# Side-chain changes in a minibinder against a YHS domain-containing protein

The target was a YHS domain-containing protein from a Verrucomicrobiales bacterium, possibly a single domain of the full protein. Its binding site combined a largely hydrophobic helix with a more polar surface rich in acidic loop residues.

Target sequence: MLPFLLTIYDSFGESFLAMRFSLMLSGLAFSVCFALAQEQKLCPLMIEDEIDSEEYVEYKGKKIFMCCGSCVKKFKKDPDYYVKLTSNLLPQIDKSLLENKVELIGQKFCMVYEDRIISPKSYAHEYNGKKYYFWSTTAVRKFKAKPEFYIERAKKNSNIKKLALKK

The binder was a 78-residue minibinder with two helices.

Starting sequence: DEEVERLKAQIGIAQFQIRVAEETIRDLQMMIRNARQNGESEERIRYLEMLYRLAQAIKPMTIARLAKLKKKLRHEFE

Folding the sequences together gives this model.
């Protein structure tokens, strides 16, 4: 809390103001706008969400940012897979850092939370002889309650999801 | 779990900080009004007006942080 100088000038009502501004400023992150054209902007796991500078993981000497702690936890379960799938969102990761032996599966997004990337290590559930992947156990429960709804929705939305990844 | 409890605590703090900002804005409005009525120096009135603008700027920043914290908490249950 650097700028106390604005509030220390007067001993009466001003010390009360100094305390108020200290309380208001406490816990606010310094928002430094790094407007570099090659900086990461979006979470690689929740691809519609902006990154948070406090939420990151080290990967091969690079910081990879996410939008929340939930994404950090899931990234750590399959980092090579997520980086390979979403490398177009990660300008700090060049092609030499990608793992060649990682194979991408056909399903890229959760069947229930369709803005969220899944991996082969994500929650899985078989329905009518086909394996589906999910962001969470909550997503699995929602799918089980009305599986045909989510399957039909995913079919209708497939072109939209393809365009989102190209961006 | 630990992350959920941390987020709940941070949400409570942000809500409190918004209330402090609102109260501080009201008090500064009154102090500026009184300073003008009492013929206090233009330098003091300008100083109070600067603090008023600062509190007005801090409030929406804290509201934006509160919205982000609530989104993070929602993600923990999805």
């Amino acid at each position: 809390m650097l700028p106390f100088l604005l509030t220390i000038y007067d001993s009466f009502g001003e010390s009360f103001l100094a305390m108020r501004f200290s309380l208001m400023l406490s816990g606010l992150a310094f928002s430094v706008c790094f407007a570099l054209a090659q900086e990461q902007k979006l979470c690689p796991l929740m691809i519609e969400d902006e990154i948070d500078s406090e939420e990151y993981v080290e990967y091969k000497g690079k910081k990879i940012f996410m939008c929340c702690g939930s994404c950090v936890k899931k990234f750590k379960k399959d980092p090579d897979y997520y980086v390979k799938l979403t490398s177009n969102l990660l300008p700090q990761i060049d092609k030499s850092l990608l793992e060649n032996k990682v194979e991408l599966i056909g399903q890229k997004f959760c069947m229930v939370y369709e803005d969220r990337i899944i991996s082969p290590k994500s929650y899985a559930h078989e329905y009518n002889g086909k394996k589906y992947y999910f962001w969470s156990t909550t997503a699995v429960r929602k799918f089980k309650a009305k599986p045909e709804f989510y399957i039909e929705r995913a079919k209708k939305n497939s072109n939209i999801k393809k365009l989102a990844l190209k961006k | 779990d630990e992350e959920v409890e941390r987020l709940k605590a941070q949400i409570g703090i942000a809500q409190f900080q918004i209330r402090v900002a609102e109260e501080t804005i009201r008090d500064l409005q009154m102090m500026i009004r009184n300073a003008r009525q009492n013929g206090e120096s233009e330098e003091r009135i300008r100083y109070l007006e600067m603090l008023y603008r600062l509190a007005q700027a801090i409030k929406p920043m804290t509201i934006a942080r509160l919205a982000k914290l609530k989104k993070k908490l929602r993600h923990e249950f999805e």

All structures were computed rather than measured, so every effect on binding described here is a prediction.

In the starting model, binder V20, A21, T24, L28, M31, L51, L54, A55 and I58 covered the target helix bearing L17, R20, F21, M24 and L25. Near the binder's C-terminus, K71, K72 and E78 formed salt bridges with target loops. Each mutant was made from, and compared with, the best design so far, called the reference. Changes always refer to the binder.

## R6D, F16R and E23K

The mutant carrying R6D, F16R and E23K was predicted to bind worse than the reference. The original residues, all in helix 1, had only grazed target E55, L23 and R20, respectively. The mutant could not be placed reliably on the target, so its contacts were unknown. Both charge reversals may have introduced repulsion, D6 with target E55 and K23 with target R20.

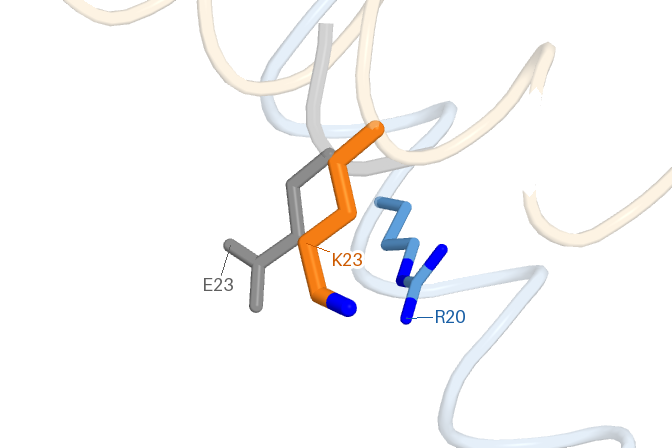
E23K is shown near target R20, with the old side chain in gray, the new one in orange and the target in blue. In every panel, a dashed line is a polar contact in that particular model; the discussion ignores those that don't recur across predictions.

## F16N, L51Q, K72V and E76Y

Together, F16N, L51Q, K72V and E76Y gave a mutant predicted to bind far worse, with no dependable model of the complex. Binder F16 and E76 had been marginal contacts, but L51 had rested on target F21, and K72 had paired with target D52 and E55. Losing both a hydrophobic contact and a complementary charge was a plausible cause.

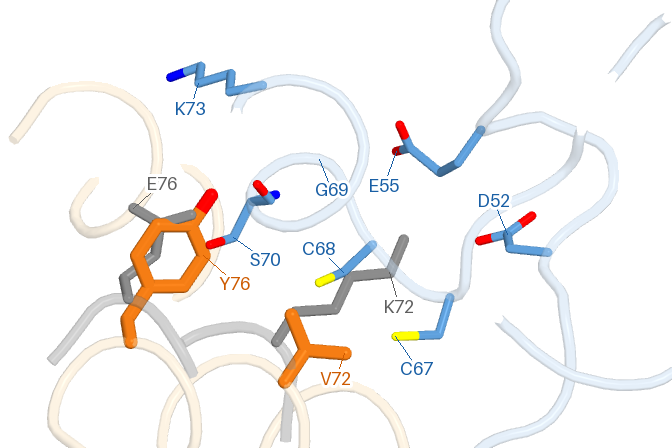
K72V and E76Y are shown with target D52, E55, C67 to S70 and K73.

## E5R, F16L and E76P

With E5R, F16L and E76P, the design was predicted to bind worse, and its position on the target became uncertain. Binder E5 had lacked a stable partner, while F16 had brushed target L23 and E76 had brushed target G69, S70 and K73. Proline cannot donate a backbone hydrogen bond and may have distorted the end of helix 2.

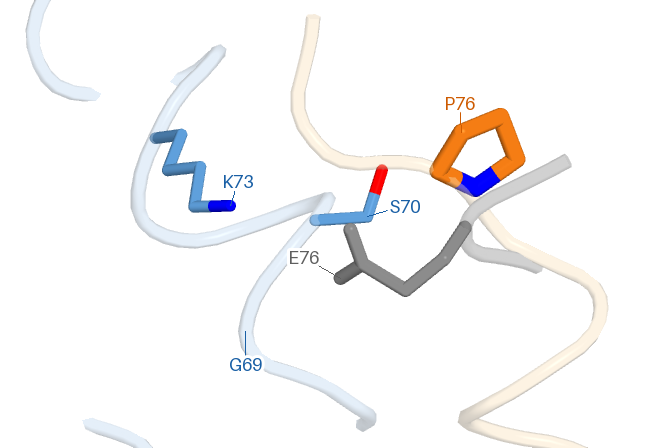
E76P is shown near target G69, S70 and K73, with the mutant superimposed on the reference pose.

## Q10K

The single change Q10K yielded a mutant predicted to bind far better. In helix 1, the glutamine had made no lasting contact, whereas the lysine formed a salt bridge with target E54. Nearby, binder R6 gained salt bridges to target E54 and E55, and binder E3 hydrogen-bonded to the backbone of target G69.

Some C-terminal contacts disappeared, including the bridge from binder K72 to target E55. A long, positive side chain facing the acidic loop apparently outweighed these losses, and Q10K was carried forward in the new reference.

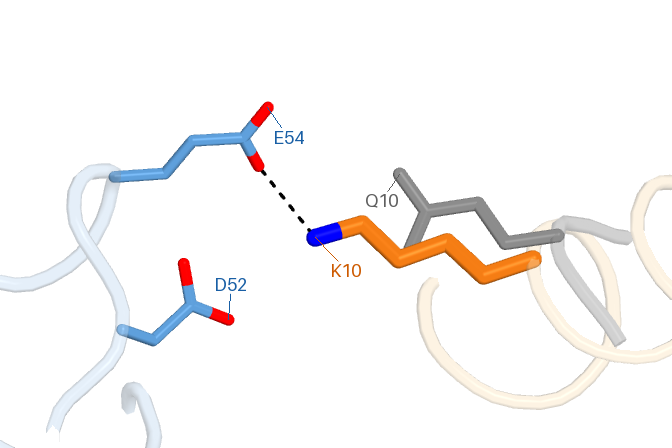
Q10K is shown with target D52 and E54.

## E42D, K71R and H75T

The combination of E42D, K71R and H75T was predicted to bind worse. Position 42 had no stable contact in either form. Binder R71 kept the lysine's bridge to target D49 and added one to D115, but approached the like charge of target R116. Binder T75 still lay against target M46 and R116, without the histidine's hydrogen bonds to D49 and R116. These mixed effects did not identify a cause.

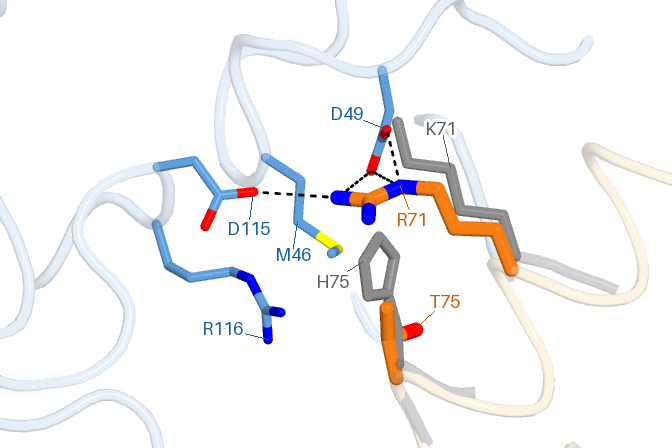
H75T and K71R are shown with target M46, D49, D115 and R116.

## K71R, H75T and E76V

When K71R and H75T came with E76V, the mutant was predicted to bind better, and it became the reference. Binder R71 and T75 made the same contacts as in the preceding mutant. The valine gave up the glutamate's hydrogen bond to target S70, which now bonded to binder E3, while binder R6 lost its bridge to target E54.

The different outcomes of these two mutants therefore lay in adding E76V, omitting E42D, or both. Removing a negative charge near a generally acidic surface may have helped.

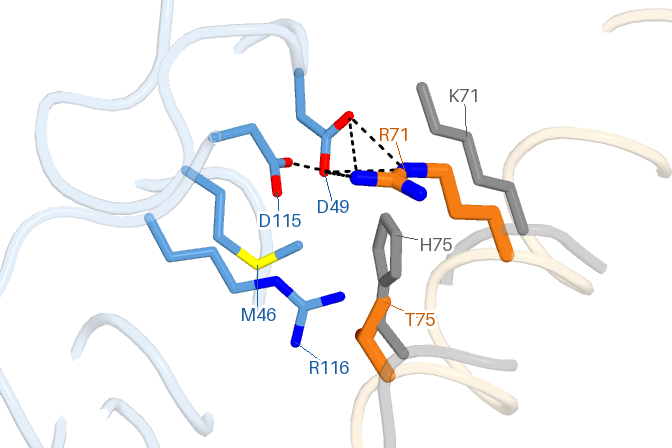
Target M46, D49, D115 and R116 are drawn around H75T and K71R.

## F16L, M30R and I32V

Predicted binding was about the same after F16L, M30R and I32V, and the reference was retained. Leucine took over the phenylalanine's contact with target L23, suggesting that either hydrophobic side chain sufficed. Binder positions 30 and 32 had no regular partner before or after.

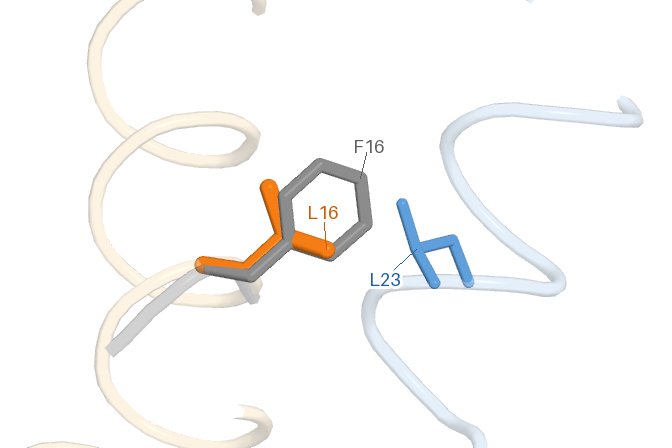
F16L is shown beside target L23.

## A21Q, T24L, E40R and K72L

A mutant with A21Q, T24L, E40R and K72L was predicted to bind far worse. Binder Q21 still met target M24, and L24 still met target R20, F21 and M24, but the larger side chains may have crowded the closely fitted helices. Binder L72 lay against target C67 and C68, having lost the lysine's salt bridge to D52 and hydrogen bond to the C67 backbone. In the binder's loop, R40 only skimmed target D10. Crowding or the lost charge could each have contributed.

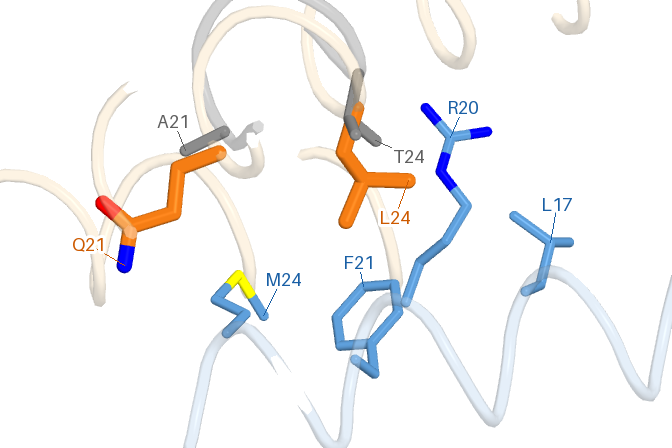
T24L and A21Q are shown with target L17, R20, F21 and M24.

## A9S

A9S left predicted binding essentially unchanged and was not kept. Neither side chain engaged the target consistently from this helix 1 position. New contacts elsewhere, from binder M31 to target F16 and binder Y47 to target F12, brought no evident benefit.

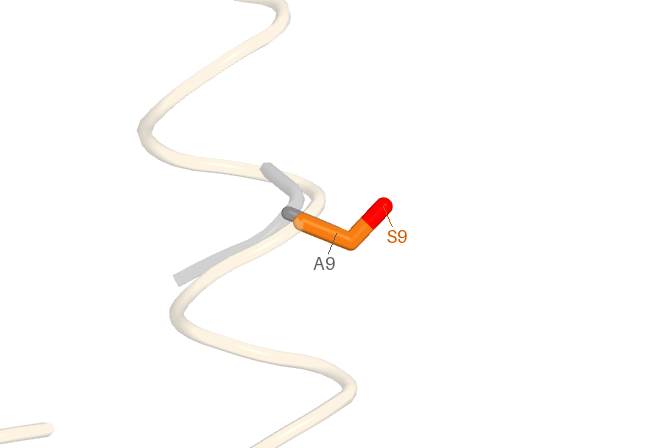
A9S is shown with no target residue close enough to draw.

## K8T, I32V and Q37R

The mutant bearing K8T, I32V and Q37R was predicted to bind about as well as the reference, which stayed in place. None of these helix 1 positions held a stable contact before or after, which probably explained their tolerance. Binder R6 regained its bridge to target E54.

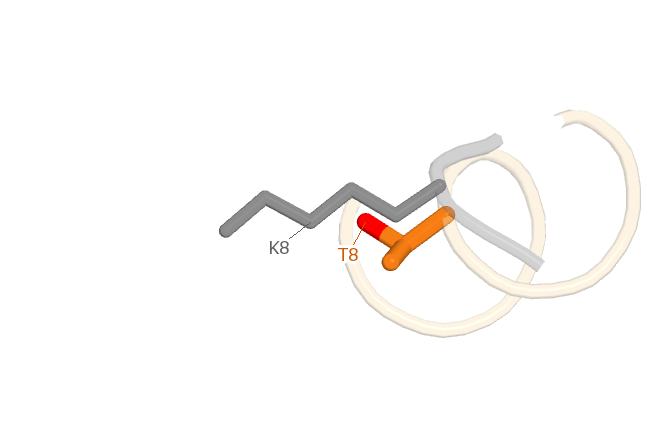
K8T is shown with no target residue within drawing distance.

## E3L, Q17R and R44K

After E3L, Q17R and R44K, the binder was predicted to bind far worse. Its L3 touched target G69 and S70 but could not reproduce the glutamate's hydrogen bonds. Binder R17 still bonded to the backbone of target L23, though its bond to target S26 no longer involved the backbone. Binder K44 lay against target F12 instead of pairing with E14, and binder K72 lost its bridge to target D52. The loss of several polar anchors probably added up.

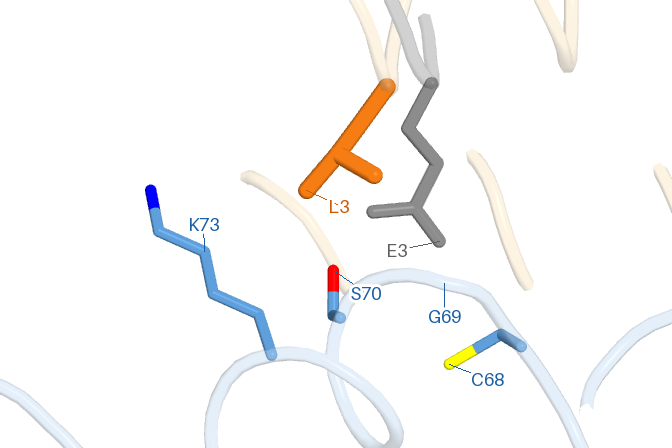
E3L is shown with target C68, G69, S70 and K73.

## M30R

On its own, M30R made no appreciable difference to predicted binding and was not adopted. Neither methionine nor arginine found a steady partner, so the added positive charge apparently had nothing to pair with.

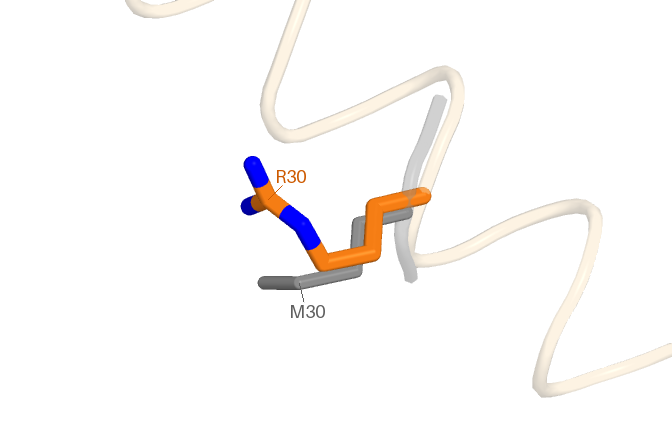
M30R is shown with no target residue near enough to include.

## F16L

F16L alone was predicted to bind much like the reference and was not carried forward. Leucine preserved the contact with target L23, again suggesting that an aromatic ring was unnecessary. Binder Q17 gained contact with target L23, while binder T75 lost contact with target R116.

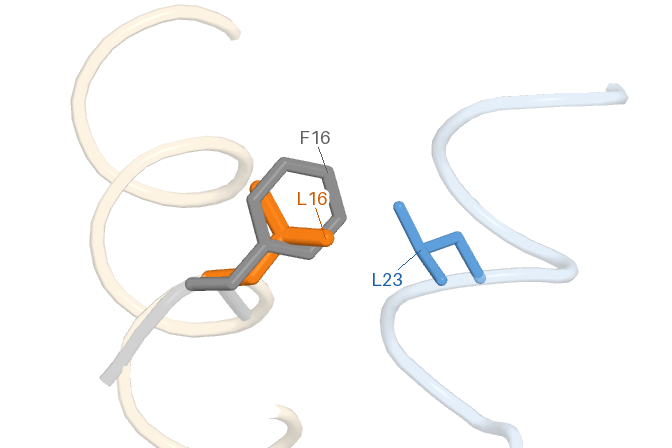
Target L23 is drawn next to F16L.

## R44E, Y47F and E78D

The mutant combining R44E, Y47F and E78D was predicted to bind far worse. Reversing the charge at binder position 44 removed the salt bridge to target E14. Position 47 had no persistent contact in either form, and binder D78 preserved the glutamate's interactions with target Y113, R116 and S136. R44E was thus the likeliest cause, although it was not tested alone.

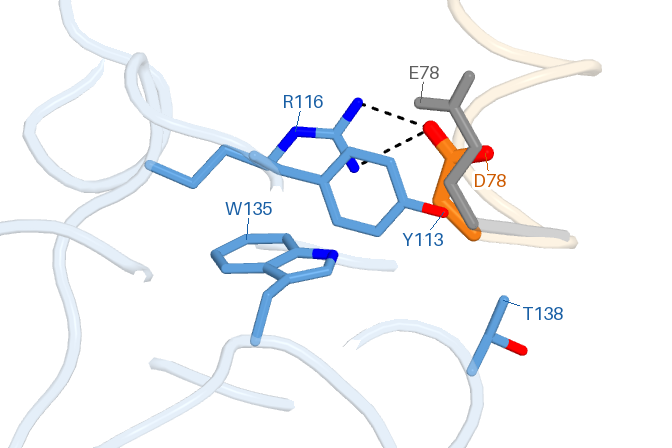
E78D is shown with target Y113, R116, W135 and T138.

## T24Y, Y47H, A55L and E78F

T24Y, Y47H, A55L and E78F produced a mutant predicted to bind far worse, for which no reliable complex emerged. Binder T24 and A55 had both fitted against target F21, where bulkier residues may have lacked room. Phenylalanine at position 78 could not replace the salt bridge to target R116, while binder Y47 had no stable contact to lose.

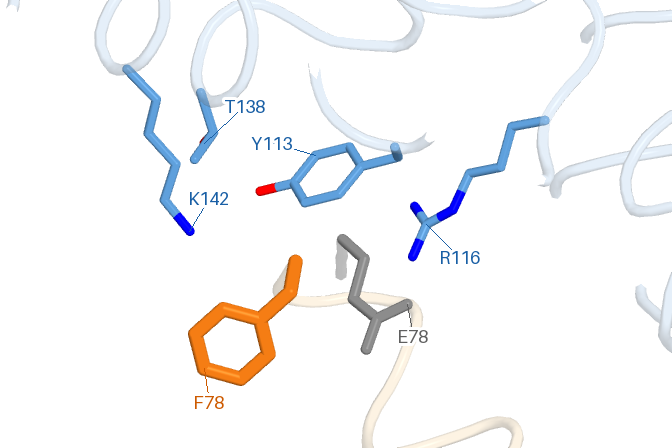
E78F is shown with target Y113, R116, T138 and K142.

## R6Y, A21L, T24V and F77Y

Predicted binding was far worse with R6Y, A21L, T24V and F77Y. Binder position 6 exchanged a salt bridge to target E55 for a hydrogen bond to E54, and position 77 remained marginal. Binder L21 still met target M24, but V24 touched target L17 in place of M24. Contacts from binder V20 to target M24 and binder I58 to target F21 also vanished, suggesting that the helices had shifted, perhaps to accommodate the leucine.

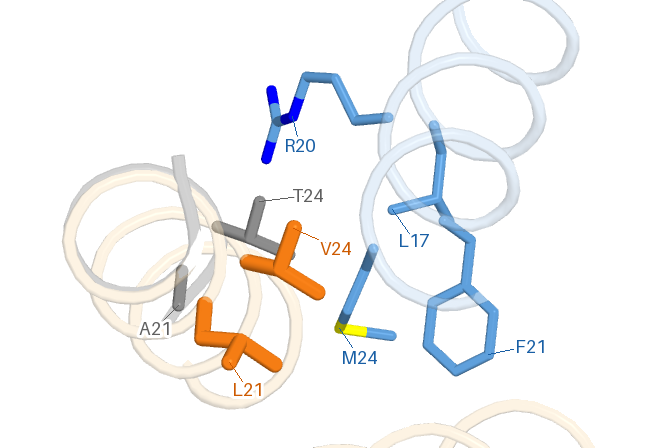
T24V and A21L are shown with target L17, R20, F21 and M24.

## I13F, I32V, R36K and K70R

The mutant with I13F, I32V, R36K and K70R was predicted to bind better, and all four changes entered the reference. Binder F13 lay against target S26, where isoleucine had made no lasting contact. The other three positions remained without stable partners. The larger aromatic side chain probably helped by extending the interface past the end of the target helix, although no mutant isolated it.

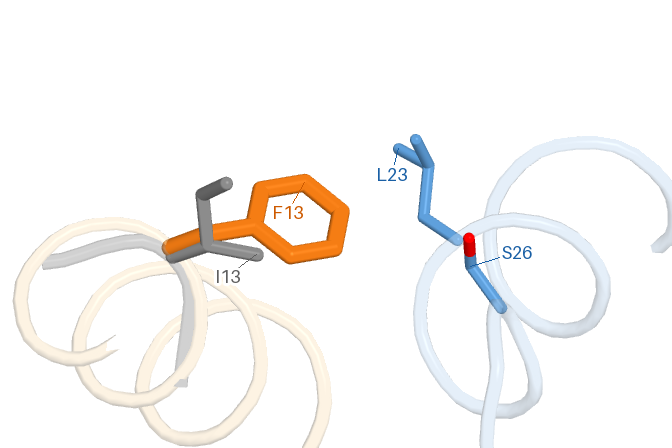
I13F is shown with target L23 and S26.

## F13Y, D27T and F77M

With F13Y, D27T and F77M, the design was predicted to bind far worse. Binder Y13 kept the contact with target S26, and position 77 still only grazed target T138. The clearest difference was at binder position 27, where a salt bridge to target R20 became a hydrogen bond. That lost charge pairing may have been responsible, but a cost from the other changes could not be excluded.

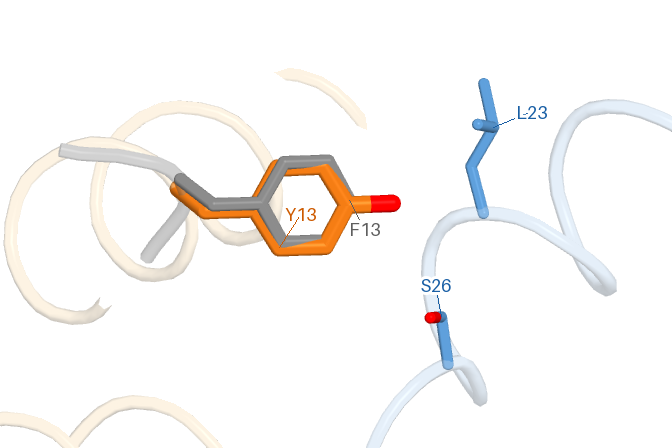
F13Y is shown with target L23 and S26.

## The final design and the target's preferences

The best design carried Q10K, I13F, I32V, R36K, K70R, K71R, H75T and E76V. It was predicted to bind far better than the starting design, with a confidently modelled interface.

Final sequence: DEEVERLKAKIGFAQFQIRVAEETIRDLQMMVRNAKQNGESEERIRYLEMLYRLAQAIKPMTIARLAKLRRKLRTVFE

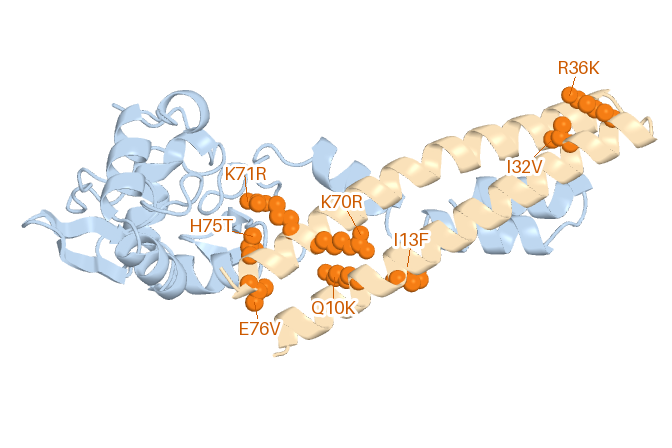
The whole final complex is shown with the target in pale blue, the binder in pale orange and the side chains that differ from the start as orange spheres.

The predictions favored a hydrophobic face, built from binder V20, L28, M31, L51, L54 and I58, over target L17, F21, M24 and L25. Within it, binder A21, T24 and A55 seemed best kept small, although larger residues appeared only alongside other changes. At its edge, binder F13 met target S26, Q17 bonded to the target backbone, and position 16 accepted phenylalanine or leucine.

Around this core, the predictions favored complementary charges, most clearly lysine at binder position 10 opposite target E54. Binder R44, K68, R71 and K72 supplied positive partners for target E14, E50, D49 and D52, respectively, while acidic binder D27 and E78 paired with target R20 and R116. Binder E3 contributed hydrogen bonds at target G69 and S70. The models argued against crowding the core, making it more polar, placing proline in helix 2, or removing or reversing these paired charges, and they offered little reward for changes at positions that never reached the target.